An aspartate on a loop marks the site studied here, flanked by a strand and by helices rich in leucine and valine. The target was a bacterial molybdopterin cofactor biosynthesis MoaD-related C-terminal domain-containing protein, and the binder an antibody Fv, numbered sequentially along each chain. All structures and outcomes were computed rather than measured.

Target: MIETITRELRGLPEWVLREYFTKLGGLPQPDGSYAGDGWQARLIQQPDLKRGGMTFCVYRLEFSGEQDVLRVVWPQFELKILRPGG

Starting design: VH: EVKLQESGPGLVAPSQSLSITCTVSGFSSTYVVDNWVRQPPGKGLEWLGMISSGGTTAYNSALKSRLSISKDNSKSQVFLKMNSLQTDDTARYYCARSVFTGGRWPFTYWGQGTSVTVSS VL: DIELTQSPASLAVSLGQRATISCRASKSLSPLSSLLMFWYQQKPGQPPKLLIYLVSRRASGVPDRFWGSGSGTDFTLNIHPVEEEDAATYYCQHRHENIITFGAGTKLEIK

Backbone model:
């Protein structure tokens, strides 16, 4: 069964998110998404968040795949977005 | 409908290079990885390498120094080049495609393969 | 770096009986890598055909008598009941970081 996880990601530039996808074994696709074995991730750019003179990247993440695969892959990705820098 | 067709030289002399073309027909809107696999007569399958839609390559580590995989998207072709052939490179060479569609698990499509004999 | 050891190299089974084919990985696999096990059937003069993906899921059109199982380093393909058309060579395959490894194959004969 295909499931989709949706998150709004703030303060992470696209190249950082691409590195996270690559570390999970994802390959870049012509439409800008990343596809791994049994999963796919898509970033949809949102309006930047502006606070206190600073500008932050905002992306809507759509992370989809087979349920069994997501149970393994999503926690690894989620740890990356919860622990910036590491 | 995805269809794969290999085209190669048939007979190659030792120490020469092998070039094989895989021509792919069918719709092309999917995320794909194209693989090269060979099978010596009466023996098992050996993966050689791959190229993705985005141009990422990976190779069998034992053969990496002799292999090059490339593609031409405008002609829907994938290319295998192998240098310094020896008689034990005699095999049937296949191209095979893994397809990722909407987060679904990839399905592998195979060509019929092309026979390559390395002999003097 | 991962090697796959298939056993047995050949197997003769009577119609209606069970065939069990083993595939063992040379090293412990990560949780994701342990899901990336596949089985192929190859009949003489034909290219291989995908039977099983993600350890245990049947590809489209594959009958229920084929099933896969396994975890860690040990994986199996089962065929029950064995039919005449199942005479073929079966290969396991593993994927890790875009690298593909095949087992050496198991030839199934109907006796």
């Amino acid at each position: 069964m295909i499931e989709t996880i949706t998150r709004e990601l703030r303060g992470l530039p696209e190249w950082v998110l691409r590195e996270y996808f690559t570390k999970l074994g994802g390959l870049p696709q012509p439409d800008g998404s990343y596809a791994g074995d049994g999963w796919q991730a898509r970033l949809i750019q949102q309006p930047d968040l502006k606070r206190g003179g600073m500008t932050f990247c905002v992306y809507r993440l759509e992370f989809s795949g087979e349920q069994d695969v997501l149970r393994v892959v999503w926690p690894q990705f989620e740890l990356k977005i919860l622990r910036p820098g590491g | 409908e995805v269809k794969l067709q290999e085209s190669g030289p048939g007979l190659v002399a030792p120490s020469q290079s092998l070039s094989i073309t895989c021509t792919v027909s069918g719709f092309s809107s999917t995320y794909v990885v194209d693989n090269w696999v060979r099978q010596p007569p009466g023996k098992g399958l050996e993966w050689l390498g791959m190229i993705s839609s985005g141009g990422t390559t990976a190779y069998n580590s034992a053969l990496k120094s002799r292999l090059s995989i490339s593609k031409d998207n405008s002609k829907s072709q994938v290319f295998l080049k192998m240098n310094s052939l020896q008689t034990d490179d005699t095999a049937r060479y296949y191209c095979a495609r893994s397809v990722f569609t909407g987060g679904r698990w990839p399905f592998t499509y195979w060509g019929q393969g092309t026979s390559v004999t390395v002999s003097s | 770096d991962i090697e796959l050891t298939q056993s047995p190299a050949s197997l003769a089974v009577s119609l209606g009986q069970r065939a069990t084919i083993s595939c063992r990985a040379s090293k412990s696999l990560s949780p994701l890598s342990s899901l990336l096990m596949f089985w192929y059937q190859q009949k003489p003069g034909q290219p291989p055909k995908l039977l099983i993906y993600l350890v245990s899921r049947r590809a489209s059109g594959v009958p229920d008598r084929f099933w896969g199982s396994g975890s860690g380093t040990d994986f199996t393909l089962n065929i029950h009941p064995v039919e005449e058309e199942d005479a073929a060579t079966y290969y396991c395959q593993h994927r890790h970081e875009n690298i593909i490894t095949f087992g050496a194959g198991t030839k199934l004969e109907i006796k």

Initially, target Asp37 formed a salt bridge with light-chain Arg95. The light chain also covered the helical target residues Val69, Val72 and Val73, while the heavy chain lay along target Leu27, Gln29, Pro30 and Ala35.

## Step 1: CDR-H3 and CDR-L1

Heavy-chain Arg104Tyr + Trp105Asn + Pro106Leu was combined with light-chain Pro31Trp. Heavy-chain Arg104 had grazed target Ile2, Trp105 had rested on target Asp37, and Pro106 had lacked a steady contact; light-chain Pro31 had grazed target Val72. Predicted affinity fell sharply. No reliable pose emerged, leaving the cause unresolved.

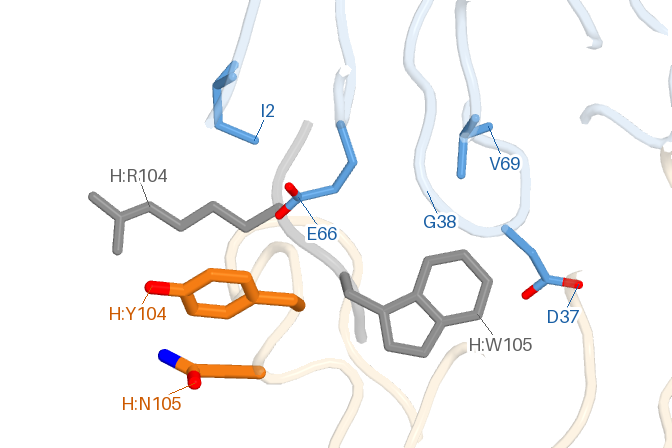
Heavy-chain Arg104Tyr + Trp105Asn near target Ile2 and Asp37, with old side chains gray, new ones orange and target residues blue. Here and below, any dashes link polar atoms that lie close in one sampled model; some don't hold up in repeat predictions, and the text doesn't count them.

## Step 2: Three CDRs

Heavy-chain Tyr31Ser accompanied light-chain Leu35Tyr + Arg57His. On the target, the tyrosine had touched Gln29 and Ala35, the leucine had touched Val69 and Val72, and the arginine had formed salt bridges with Glu66 and Asp68. The set was computed to be unfavorable, and the starting design was retained. The pose was too uncertain to interpret.

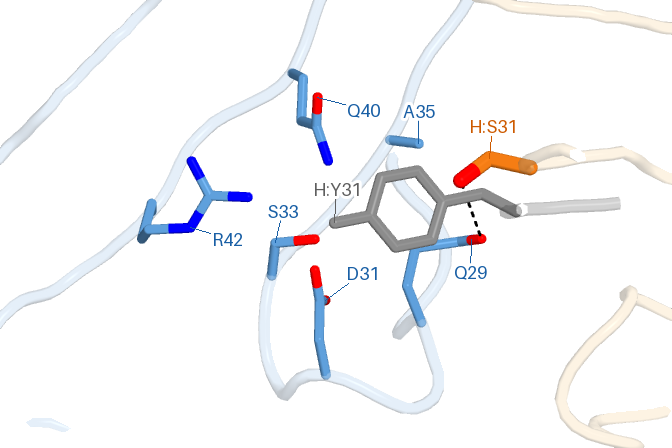
Heavy-chain Tyr31Ser beside target Gln29 and Ala35.

## Step 3: CDR-H2 and CDR-L1

Heavy-chain Ser52Ala + light-chain Leu32Phe replaced a serine brushing target Leu27 and a leucine against target Val73. Predicted affinity rose, making this the current lead. The alanine remained marginal, but the phenylalanine reached target Leu24, Trp39, Val69 and Val73, with a backbone hydrogen bond to Gln76. Its larger ring probably filled the space between the helices better. Light-chain Glu97 also met target Lys23.

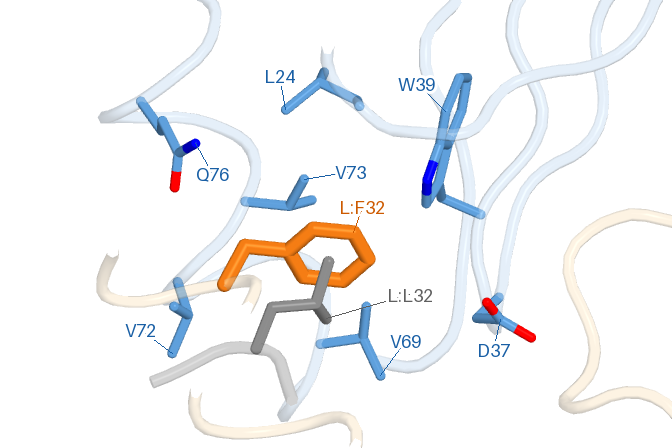
Light-chain Leu32Phe among target Leu24, Trp39 and Val73.

## Step 4: Heavy-chain position 56

Heavy-chain Thr56, which lay against target Leu27, became isoleucine. Predicted affinity was essentially unchanged, and Thr56Ile was not kept. The isoleucine additionally reached target Pro28, but losses elsewhere, including the hydrogen bond to target Gln76, may have offset the gains.

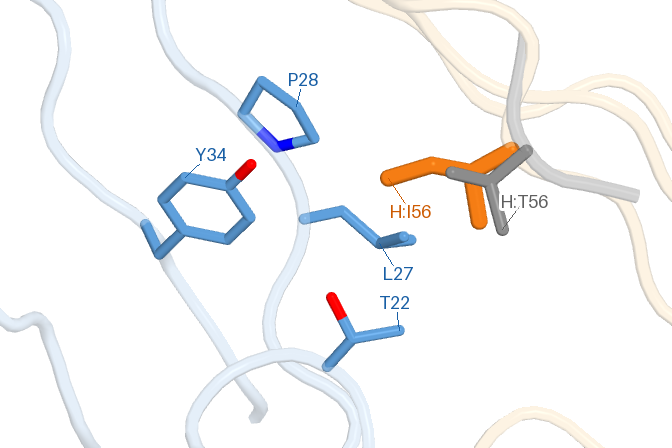
Heavy-chain Thr56Ile beside target Leu27 and Pro28.

## Step 5: Light-chain position 32

Light-chain Phe32Leu removed the ring contacting target Leu24, Trp39, Val69 and Val73. The reversion was predicted to weaken binding greatly and gave no dependable pose. Since heavy-chain Ala52 was still present, the gain in step 3 appeared to depend on the phenylalanine.

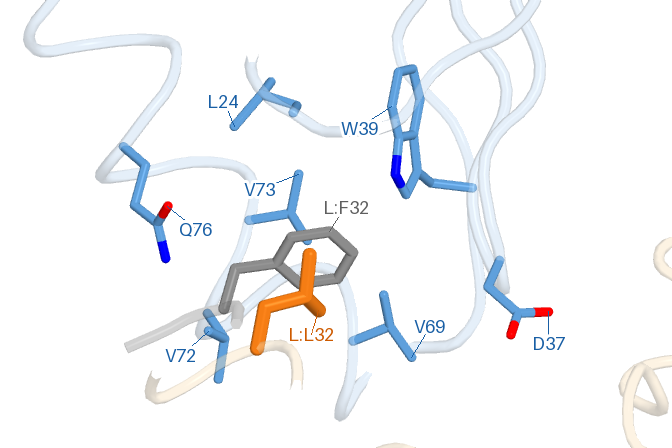
Light-chain Phe32Leu among target Leu24, Trp39 and Val73.

## Step 6: Light-chain position 35

Light-chain Leu35Ile reshaped a side chain resting on target Val72. The predicted effect was strongly negative, and the binder could not be placed with confidence. These isomers are similarly hydrophobic, so branching next to the backbone may have been the difficulty.

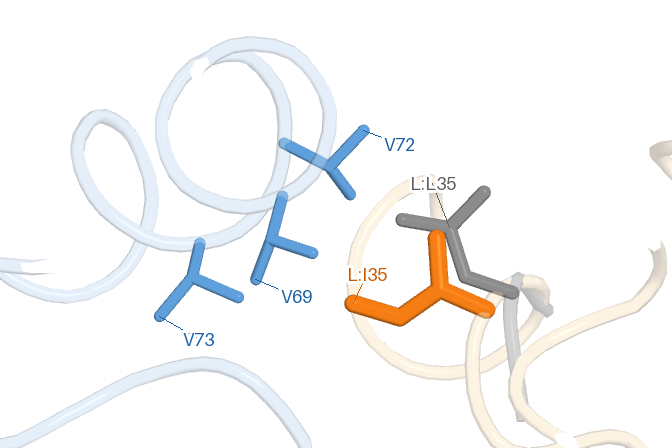
Light-chain Leu35Ile near target Val69, Val72 and Val73.

## Step 7: CDR-H2 and CDR-H3

In heavy-chain Thr56Glu + Gly103Leu, the threonine had contacted target Leu27 and the glycine had made a backbone hydrogen bond to target Gln40. The modelled interface deteriorated. The glutamate only skimmed target Leu27 and Pro28, and the leucine met target Gly38 without that bond. Either a charge beside nonpolar residues or the loss of glycine's flexibility could have been responsible.

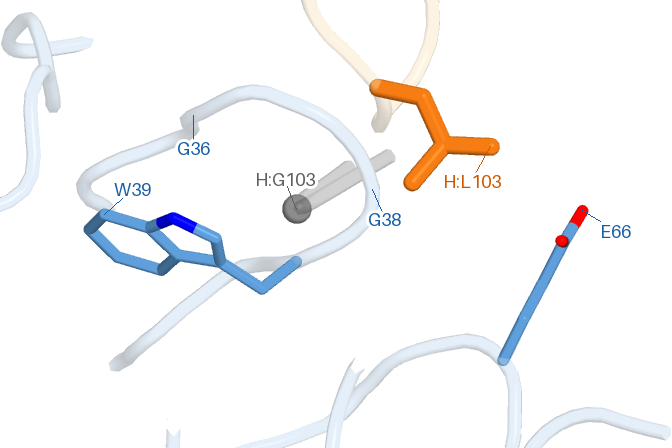
Heavy-chain Gly103Leu near target Gly38 and Trp39.

## Step 8: Three CDRs

Heavy-chain Gly103Val was joined by light-chain Leu35Ser + Leu54Thr. The old residues had, respectively, hydrogen-bonded to target Gln40, leaned on target Val72 and grazed target Val69. Predicted affinity fell steeply. Without a trustworthy pose, the suggestion that smaller polar residues suited the target's valines poorly remained tentative.

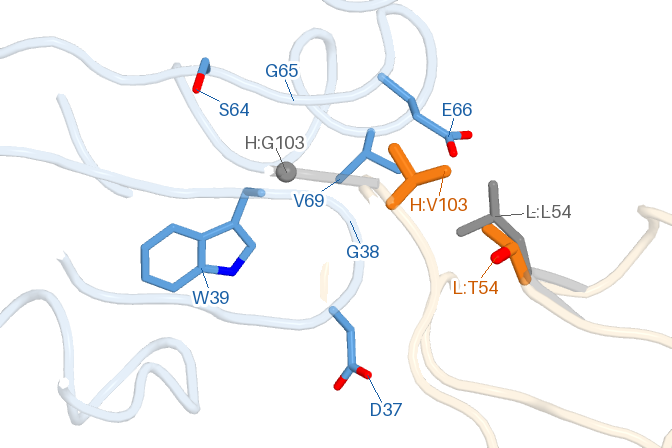
Heavy-chain Gly103Val + light-chain Leu54Thr near target Asp37, Gly38 and Val69.

## Step 9: CDR-L1 and CDR-L3

Light-chain Ser33Leu + Ile100Leu altered two residues without lasting target contacts. The pair was computed to be unfavorable. Neither new residue engaged the target, but light-chain Phe32 lost target Trp39 and Gln76, and light-chain Glu97 lost target Lys23, suggesting an indirect disturbance of the loops.

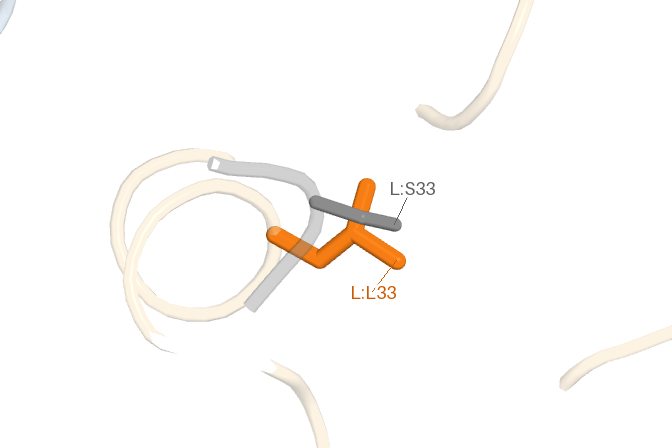
Light-chain Ser33Leu, with no target residue nearby.

## Step 10: Four CDRs

Heavy-chain Thr30Asp + Thr56Ile + Trp105Arg was combined with light-chain Val55Ala. The heavy-chain residues had touched target Pro30 (faintly), Leu27 and Asp37, respectively; the valine had no steady partner. The modelled interface improved, and all four substitutions entered the current lead.

The isoleucine added target Pro28, the aspartate stayed peripheral, and neither the arginine nor the alanine held a contact. Elsewhere, heavy-chain Phe100 gained target Leu27, and light-chain Pro31 and Leu35 gained target Val72 and Val69, although the bond to target Gln76 disappeared. Broader nonpolar packing may have helped, but no single substitution could be credited.

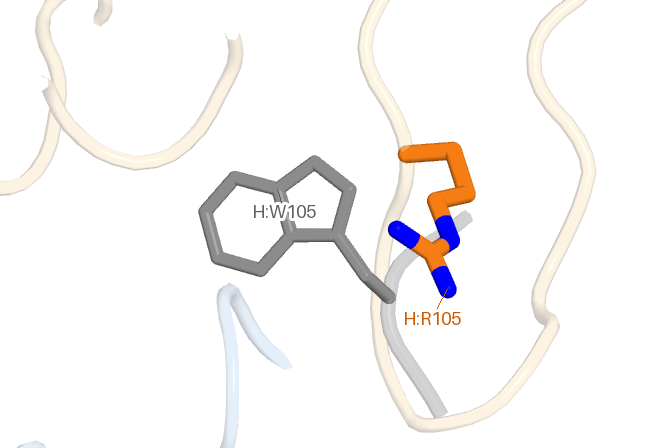
Heavy-chain Trp105Arg, with no target residue in range.

## Step 11: CDR-H3 and CDR-L3

Neither residue replaced in heavy-chain Phe107Tyr + light-chain Ile100Leu had consistently touched the target. Predicted affinity fell. The replacements made no steady contact either, but the pose shifted: CDR-H3 gained contacts with target Asp37 and Glu66, while heavy-chain Ile56 and Phe100 left target Leu27. Altered packing within the antibody was a possible cause.

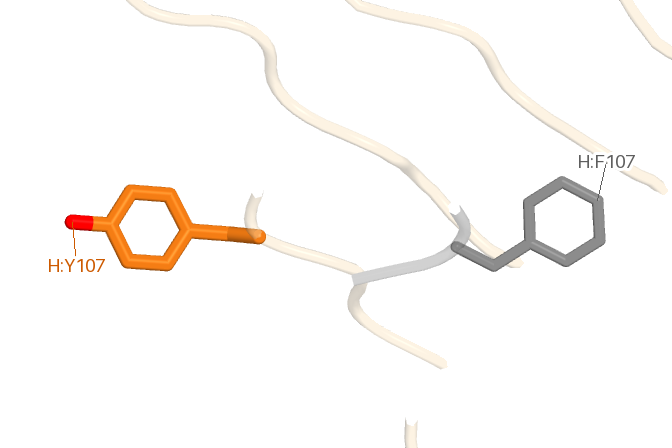
Heavy-chain Phe107Tyr, with no target residue nearby.

## Step 12: Light-chain position 33

Light-chain Ser33Leu was next tested alone, the serine still lacking a stable target contact. It was predicted to weaken binding. The leucine found no partner, and neighboring Phe32 lost target Trp39 and Val72. As in step 9, the serine seemed to help position that ring.

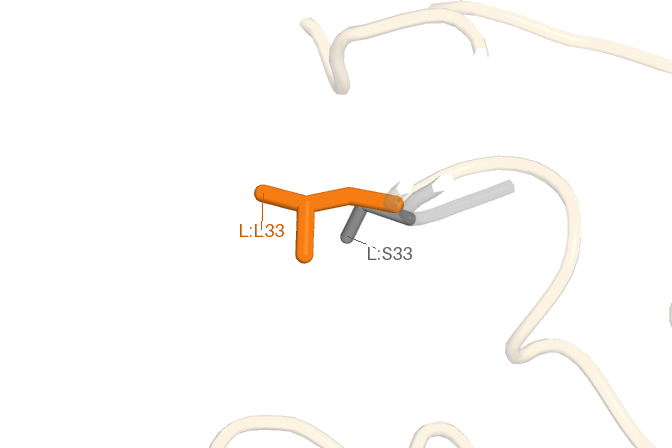
Light-chain Ser33Leu, with no target residue close enough to draw.

## Step 13: Three CDRs

Heavy-chain Tyr31Gln accompanied light-chain Pro31Gly + Phe32Met + Glu97Asp. On the target, the tyrosine had spanned Leu27 to Pro30, the proline had touched Val72, the phenylalanine Leu24, Trp39, Val72 and Val73, and the glutamate Lys23. The predicted effect was negative.

In a shifted pose, the glutamine kept only target Gln29, the glycine brushed target Gln76, and the aspartate formed a salt bridge with target Lys23. The methionine lay among target Tyr20, Lys23, Leu24, Gln76, Phe77 and Lys80. These contacts perhaps failed to compensate for the lost aromatic rings and proline rigidity.

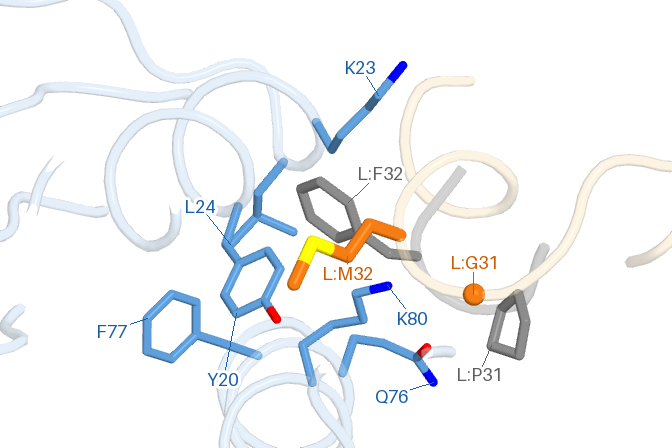
Light-chain Pro31Gly + Phe32Met near target Tyr20, Gln76 and Phe77.

## Step 14: The heavy-chain CDRs

Of the residues replaced in heavy-chain Tyr31Ser + Ala58Leu + Pro106Arg, only the tyrosine had steadily engaged the target, covering Leu27 to Pro30 and hydrogen-bonding to the Pro28 backbone. The combination was computed to be favorable and became the current lead.

The serine merely skimmed target Gln29 and Pro30, and the other two held no contact. Heavy-chain Asp30 and Ala52 settled onto target Pro30 and Leu27, while light-chain Asn98 hydrogen-bonded to the backbone of target Gly25. The benefit may thus have been indirect, and its source was not isolated.

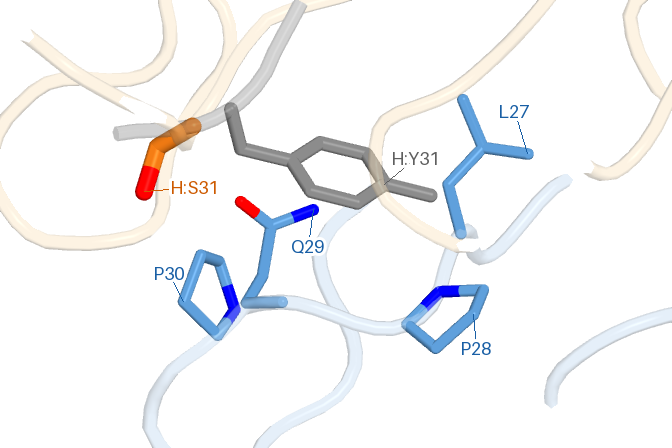
Heavy-chain Tyr31Ser beside target Leu27 through Pro30.

## Step 15: Light-chain position 35

Light-chain Leu35Val shortened a side chain lying against target Val69 and Val72. The modelled interface deteriorated. Only the Val72 contact survived, which, together with step 6, suggested that both the reach and the shape of leucine mattered.

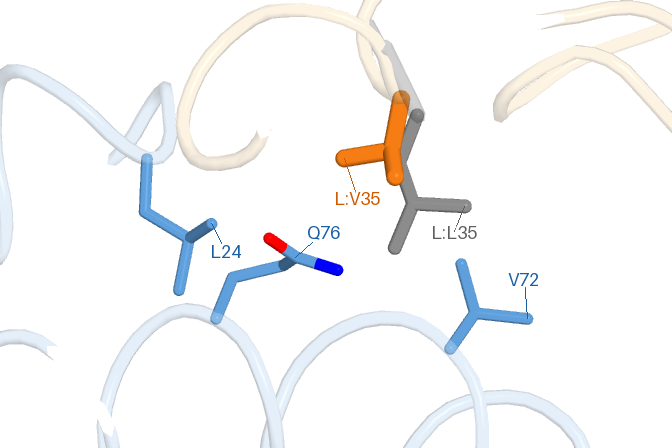
Light-chain Leu35Val near target Leu24, Val72 and Gln76.

## Step 16: Light-chain position 30

Light-chain Ser30Asn replaced a serine just within reach of target Gln76. The predicted effect was about neutral, so the serine stayed. The asparagine hydrogen-bonded to that glutamine, perhaps gaining little over the bonds both could make with water.

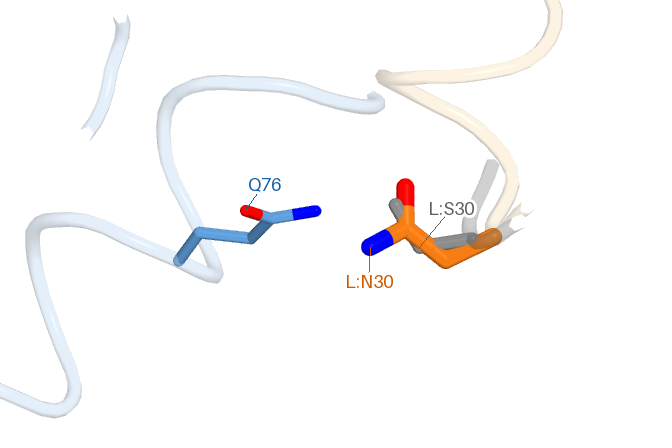
Light-chain Ser30Asn beside target Gln76.

## Step 17: CDR-H3 and CDR-L1

Heavy-chain Arg105Trp + light-chain Phe32Leu restored two starting residues. By now the arginine formed a salt bridge with target Asp37, while the phenylalanine contacted target Leu24, Trp39, Val72 and Val73. Predicted affinity fell. The tryptophan spread over target Leu27, Gln29 and Ala35 to Asp37, whereas the leucine kept only the two valines. Losing the phenylalanine probably contributed, given step 5, and losing the salt bridge may have too.

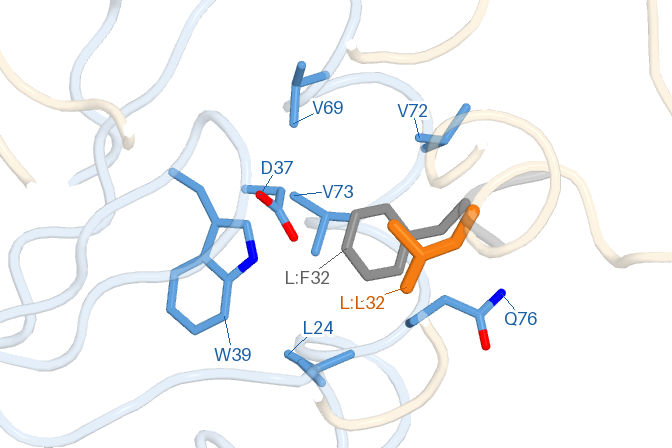
Light-chain Phe32Leu near target Leu24, Trp39, Val72 and Val73.

## Step 18: Light-chain position 57

Light-chain Arg57Val replaced the salt-bridge partner of target Glu66 and Asp68. This substitution was predicted to strengthen binding and was adopted. The valine rested on target Val72 in a shifted pose, where heavy-chain Arg104 gained target Trp39 and Gln40, and heavy-chain Arg105 made a backbone-to-backbone hydrogen bond with target Gly36. Some heavy-chain contacts around target Leu27 to Pro30 were lost. A small nonpolar residue plausibly suited the helix and let CDR-H3 settle closer.

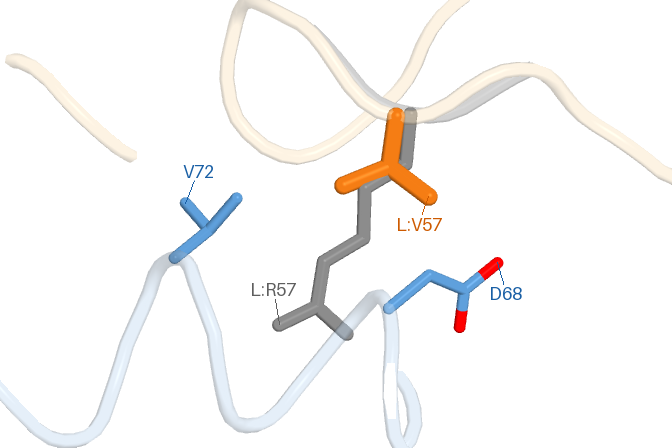
Light-chain Arg57Val near target Asp68 and Val72.

## The resulting design

The design from step 18 was the best overall, with a confidently modelled interface and predicted affinity far above the start. It carried heavy-chain Thr30Asp + Tyr31Ser + Ser52Ala + Thr56Ile + Ala58Leu + Trp105Arg + Pro106Arg and light-chain Leu32Phe + Val55Ala + Arg57Val.

Final design: VH: EVKLQESGPGLVAPSQSLSITCTVSGFSSDSVVDNWVRQPPGKGLEWLGMIASGGITLYNSALKSRLSISKDNSKSQVFLKMNSLQTDDTARYYCARSVFTGGRRRFTYWGQGTSVTVSS VL: DIELTQSPASLAVSLGQRATISCRASKSLSPFSSLLMFWYQQKPGQPPKLLIYLASVRASGVPDRFWGSGSGTDFTLNIHPVEEEDAATYYCQHRHENIITFGAGTKLEIK

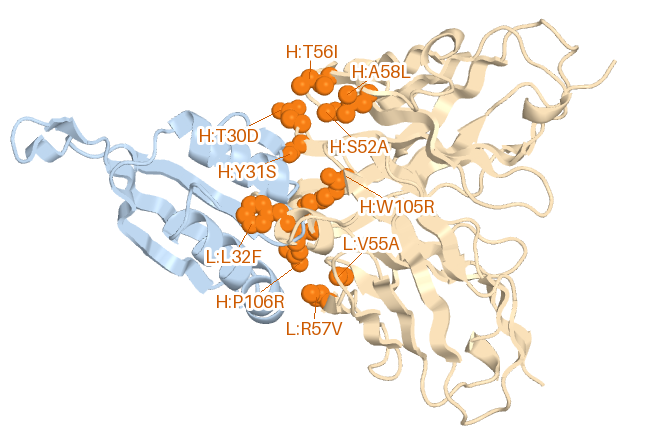
The final complex, with the target pale blue, the binder pale orange and side chains that differ from the start as orange spheres.

## What the predictions favored

Against the target's helices, the predictions favored nonpolar light-chain residues of particular shapes: phenylalanine at 32, leucine at 35 and valine at 57, each supported by a single substitution. The phenylalanine ended among target Tyr20, Lys23, Leu24, Gln76, Phe77 and Lys80.

Around target Asp37, the final model placed positive charge, with salt bridges from heavy-chain Arg105 and light-chain Arg95. Heavy-chain Arg104 lay along target Gly38 to Gln40, heavy-chain Phe100 covered target Leu27 and Ala35, and light-chain Glu97 paired with target Lys23. None of these was tested alone.

The predictions disfavored leucine at light-chain 32 or 33 and isoleucine or valine at light-chain 35. Replacing heavy-chain Gly103 was also unfavorable, though tried only in combinations. Polar contacts alone were a poor guide: an added hydrogen bond to target Gln76 made little difference, and the salt bridges to target Glu66 and Asp68 were worth trading for a valine against the helix.